The target is a DUF4873 domain-containing protein from Nocardia.

Target sequence: MSFGHGHENDHFDGYAGAAELTVGETPLRVEVTMRGFFHPADGRYQWYGRVVSDDLAELVGSRKSQVSIRTEHGSASATVWEPDLWGRYRIRGFGMPPFEISGIADEEN

Starting antibody Fv, with heavy (H:) and light (L:) chains each numbered sequentially: VH: QVQLVQSGAEMKKPGASVKVSCKASGYTFTDSAIHWVRQAPGQGLEWMGWIIVYNGKTNYAQKFQDWVTMTRDTSINTAYMELRLRSDDTAVYYCARDRRGEIGGSLWDWGQGTLVTVSS VL: DIQMTQSPSFLSASVGDRVTITCRASQGDDNFLAWYQQKPGKAPKLLIYAADDLQRGVPSRFGGSGSGTEFTLTISSLQPEDFATYYCQQEKGKTLTFGPGTKVEIK

Every structure and binding outcome here is computed rather than measured.

H:R100S leaves the predicted hold on the target far looser than that of the starting design, which remains the incumbent. In CDR-H3, H:Arg100 rests against target Trp86. The variant has no reliable pose, but serine is probably too short to cover the indole as arginine does.

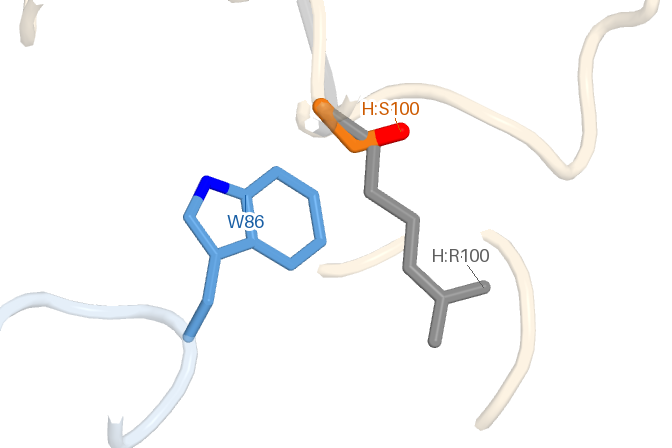
H:R100S by target Trp86, overlaid on the earlier pose, with the old side chain gray, the new one orange and target residues blue. Only one of the repeated predictions is pictured each time, with dashes for its possible hydrogen bonds; a bond that most other predictions lack is treated as absent in the text.

The H:A33I variant is predicted to associate far less readily than the incumbent and is dropped. H:Ala33, in CDR-H1, also touches target Trp86. A larger, branched side chain may disturb that fit, though no dependable structure shows how.

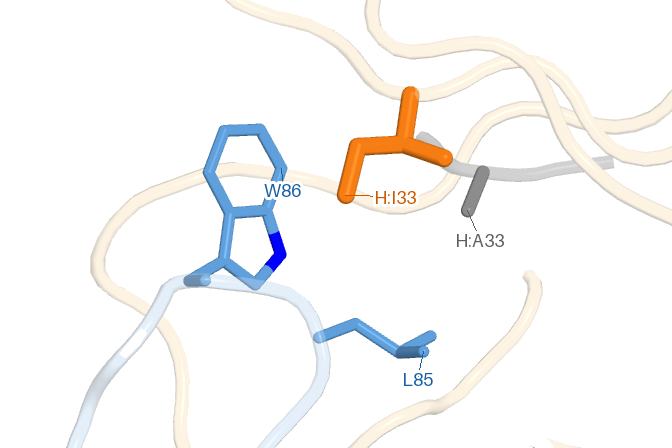
H:A33I beside target Leu85 and Trp86.

With L:D53R in place, predicted binding is stronger, and this variant becomes the incumbent. The CDR-L2 residue trades a salt bridge to target Arg35 for packing against target Phe37. The pose shifts, and L:Phe32 leaves target Arg50. Arginine's long chain and flat guanidinium group may suit the aromatic surface enough to repay those losses.

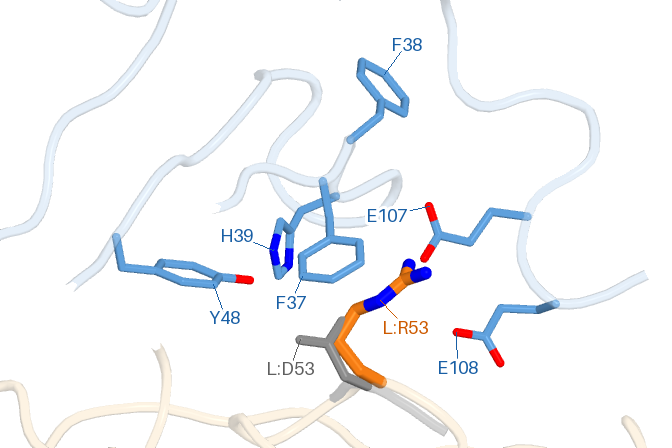
L:D53R near target Phe37, His39 and Tyr48, with the old binder overlaid on the new pose.

H:R100V loosens the modelled hold relative to the incumbent and is discarded. No trustworthy pose emerges. Since valine also falls short of arginine, hydrophobicity alone seems insufficient beside target Trp86.

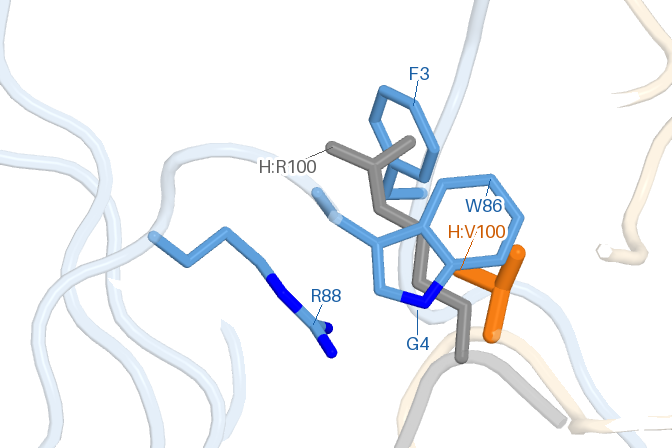
H:R100V with target Trp86 and Arg88.

The L:E91L variant is expected to associate about as readily as the incumbent, which stays. In CDR-L3, a salt bridge to target Arg90 gives way to contact with target Leu85. As the binder shifts, H:Ile103 meets target Phe37 and L:Asp52 meets target His39, while L:Lys94 leaves Leu85. The gains and losses appear to cancel.

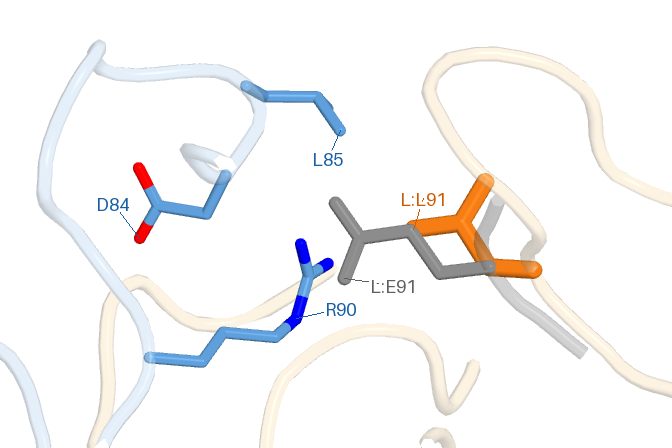
L:E91L among target Asp84, Leu85 and Arg90.

With H:I103D, computed binding is stronger than the incumbent's, and the edit is kept. Isoleucine in this CDR-H3 position lies against target Tyr48. In an adjusted pose, aspartate hydrogen-bonds to that tyrosine and forms a salt bridge with target Arg35. The carboxylate plausibly helps by satisfying two polar partners that a hydrocarbon cannot.

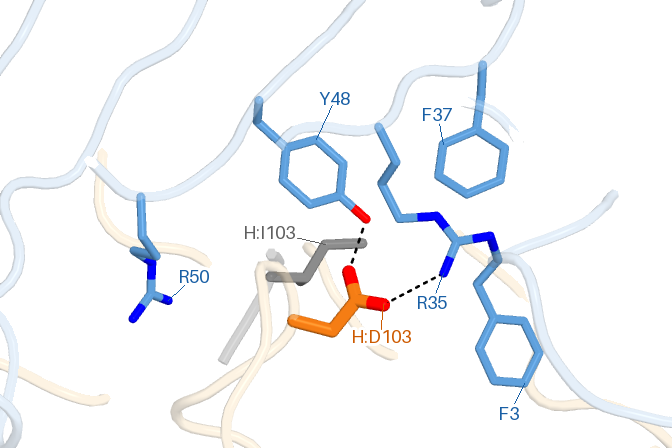
H:I103D with target Arg35, Phe37 and Tyr48.

H:G104T + L:D30G + L:Y49L leaves the predicted hold looser, so the incumbent stands. H:Thr104 keeps glycine's backbone hydrogen bond to target Arg50 and adds contacts with target Leu85, Trp86 and Arg88. Removing L:Asp30, however, costs salt bridges to target Lys64 and Arg92 and packing against target Trp81. Framework position L:49 only grazes target Tyr48 either way. The shifted pose also breaks the salt bridge from H:Asp103 to target Arg35. Lost charge pairs may outweigh the additions, but no single edit can be blamed.

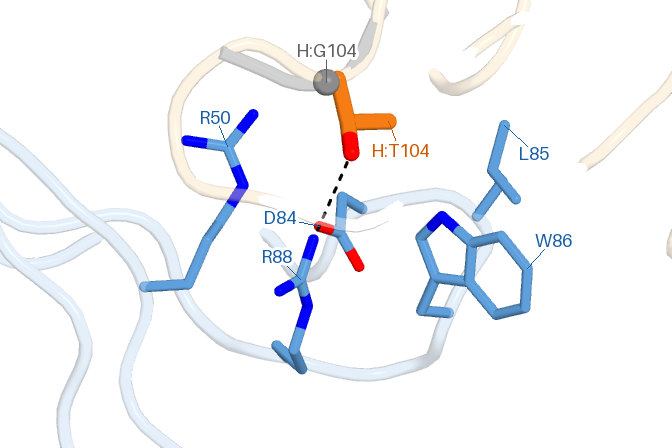
H:G104T with target Arg50, Leu85, Trp86 and Arg88.

The H:D98S variant associates less readily than the incumbent in the prediction and is set aside. H:Asp98 in CDR-H3 sits against target Trp86, which serine hardly reaches. The binder moves, and H:Glu102 loses its salt bridge to target Arg35, while L:Asp30 gains bridges to target Arg50 and Arg90. These apparently do not make up for the losses.

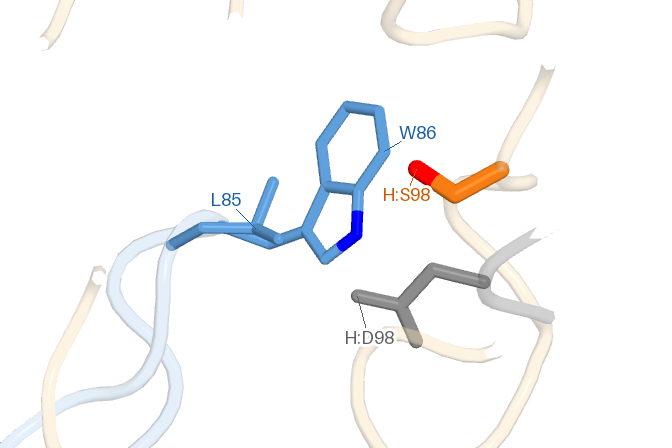
H:D98S beside target Leu85 and Trp86.

With H:I52K in place, modelled binding is weaker, and the incumbent is retained. H:Ile52 in CDR-H2 contacts both target Leu85 and Trp86. In a shifted pose, lysine still touches Trp86 but exchanges the Leu85 packing for a hydrogen bond to its backbone. That is probably poor compensation for putting a charge on a hydrophobic patch.

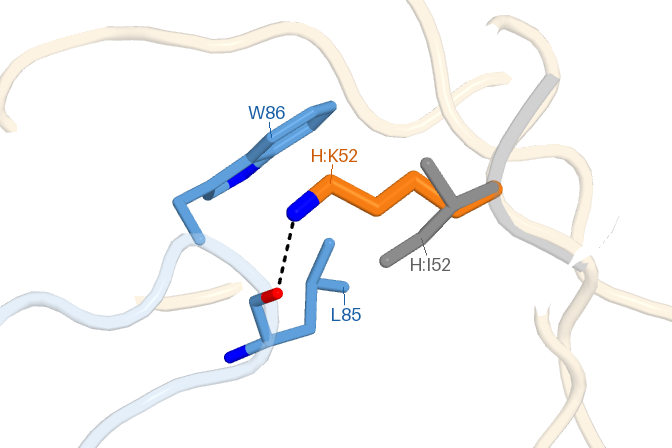
H:I52K by target Leu85 and Trp86, with the old binder overlaid on the new pose.

H:R99L + H:R100I + H:G101M makes the expected hold far looser than the incumbent's and is rejected. In the incumbent, H:Arg99 and H:Arg100 lie near target Arg35 and Arg88, respectively, so removing them could ease repulsion. But H:Arg100 also covers target Trp86, and H:Gly101 makes a backbone hydrogen bond to Arg88. The loop may need glycine's flexibility, although without a credible pose the cause stays open.

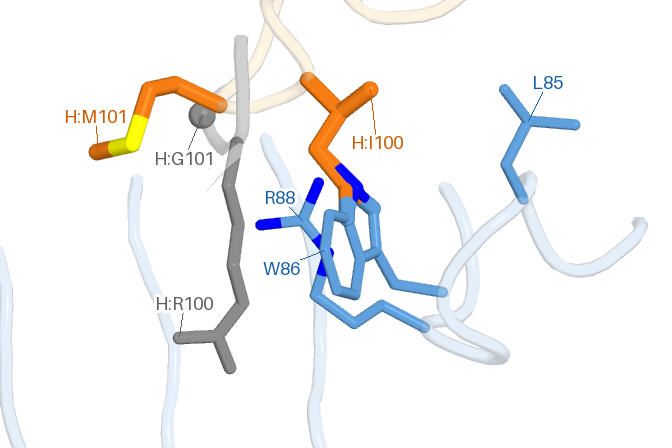
H:R100I + H:G101M with target Leu85, Trp86 and Arg88.

The H:D98K + L:F32H + L:R56S variant is predicted to associate far less readily, leaving the incumbent in place. The original residues touch target Trp86, Tyr48 and the His7–Glu8 pair, respectively. Their replacements cannot be placed with confidence. Charge reversal beside Trp86 is one suspect among three simultaneous changes.

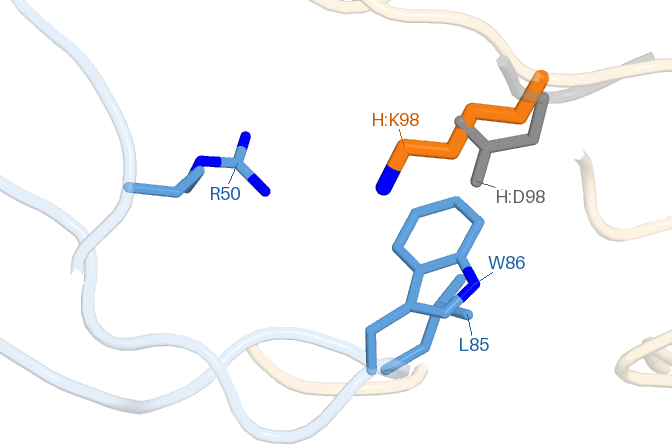
H:D98K near target Arg50, Leu85 and Trp86, overlaid on the earlier pose.

With L:R53D, computed binding is far weaker than the incumbent's, so arginine stays. This reversion removes the side chain lying against target Phe37 and yields no settled pose. It supports the earlier preference for arginine over aspartate, now with H:Asp103 present.

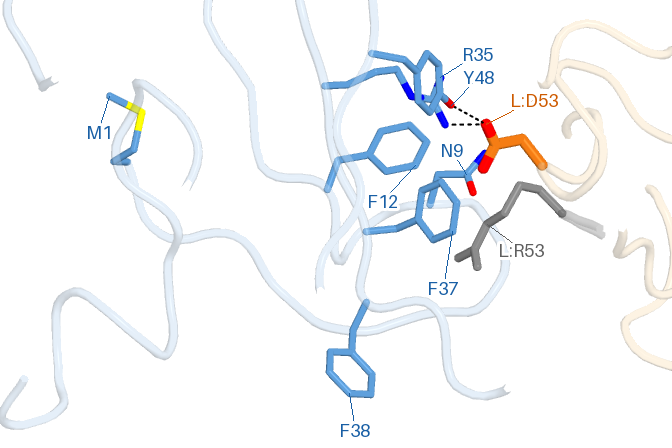
L:R53D with target Arg35, Phe37 and Tyr48.

H:W50Q + L:F32M + L:Y49N loosens the predicted hold relative to the incumbent and is not kept. H:Gln50 still meets target Leu85 and L:Met32 still meets target Tyr48, while L:Asn49 loses an already faint contact. In the altered pose, H:Ile52 leaves Leu85 and L:Asp30 switches a salt bridge from target Lys64 to Arg90. The aromatic rings may provide shape that their replacements lack, but their roles cannot be separated.

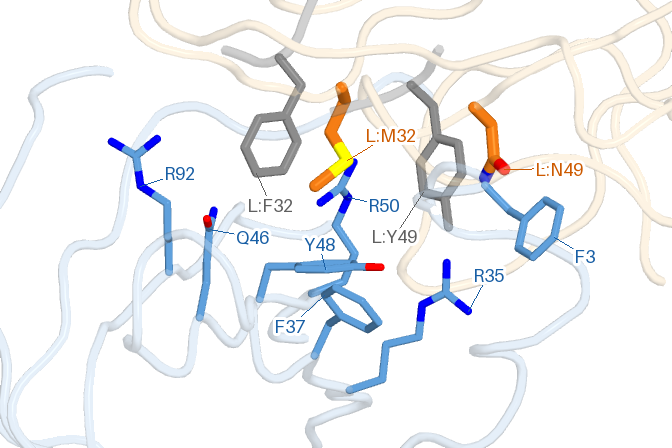
L:F32M + L:Y49N near target Phe37, Tyr48 and Arg50.

The H:E102P + H:G105N + L:N31Y variant is modelled as associating more readily and becomes the incumbent. H:Pro102 keeps contact with target Thr33 and Arg35 but gives up glutamate's wider packing and its salt bridge to Arg35. H:Asn105 touches target Leu85 and hydrogen-bonds to target Arg90, where glycine had no lasting contact. In CDR-L1, L:Tyr31 lies against target Trp81 and Arg92, replacing asparagine's hydrogen bonds to target Trp81 and Glu82. As the pose shifts, L:Phe32 also reaches Trp81, and L:Asp29 takes over the salt bridge to target Lys64 from L:Asp30. Aromatic packing and the new CDR-H3 anchor may explain the gain, which belongs to the edits together.

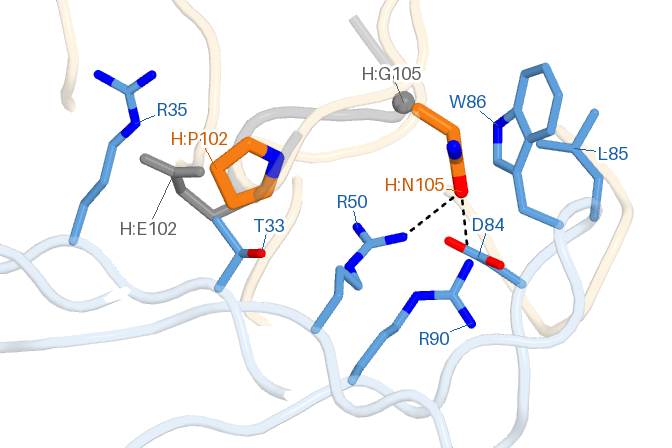
H:E102P + H:G105N with target Thr33, Arg35, Leu85 and Arg90.

With H:A33I + H:R100F + L:R53Y in place, predicted binding is far weaker, and the incumbent stands. H:Ile33 and H:Phe100 both keep contact with target Trp86, adding packing against target Leu85 and Arg88, respectively. L:Tyr53 leaves target Phe37 for Arg35 and the Gly36 backbone. The binder shifts, breaking the links from H:Ile52, H:Asn105 and L:Asp29 to target Leu85, Arg90 and Lys64, respectively. Plausible local contacts seem to come at the expense of the wider fit.

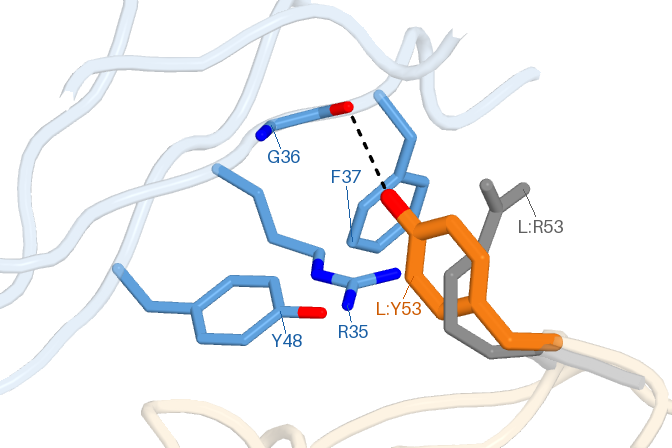
L:R53Y near target Arg35, Gly36 and Phe37, with the old binder overlaid on the new pose.

The best design carries L:D53R + H:I103D + H:E102P + H:G105N + L:N31Y. It is predicted to bind far better than the start, with a confidently modelled interface.

Final sequence: VH: QVQLVQSGAEMKKPGASVKVSCKASGYTFTDSAIHWVRQAPGQGLEWMGWIIVYNGKTNYAQKFQDWVTMTRDTSINTAYMELRLRSDDTAVYYCARDRRGPDGNSLWDWGQGTLVTVSS VL: DIQMTQSPSFLSASVGDRVTITCRASQGDDYFLAWYQQKPGKAPKLLIYAADRLQRGVPSRFGGSGSGTEFTLTISSLQPEDFATYYCQQEKGKTLTFGPGTKVEIK

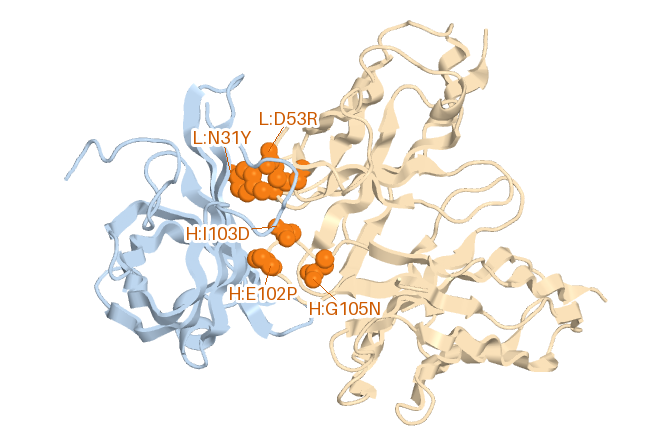
The final complex, with the target pale blue, the binder pale orange and side chains that differ from the start as orange spheres.

The predictions favor a binder that fits closely around target Leu85 and Trp86, using small H:Ala33, hydrophobic H:Trp50 and H:Ile52, and long H:Arg100, with H:Asp98 retained. They favor acidic or polar partners for several of the target's basic residues: H:Asp103 at Arg35 and Tyr48 and, less certainly, H:Asn105 at Arg90 and L:Asp29 at Lys64. Target Phe37 is best served by L:Arg53, while aromatic L:Tyr31 and L:Phe32 cover target Trp81. Support for H:Pro102, H:Asn105 and L:Tyr31 is only joint, and L:91 tolerates either glutamate or leucine.

The changes to avoid are bulk at H:33, shorter side chains at H:98 or H:100, lysine at H:52 and aspartate at L:53. That last case shows that even on this arginine-rich surface, a salt bridge does not always give the better predicted binder.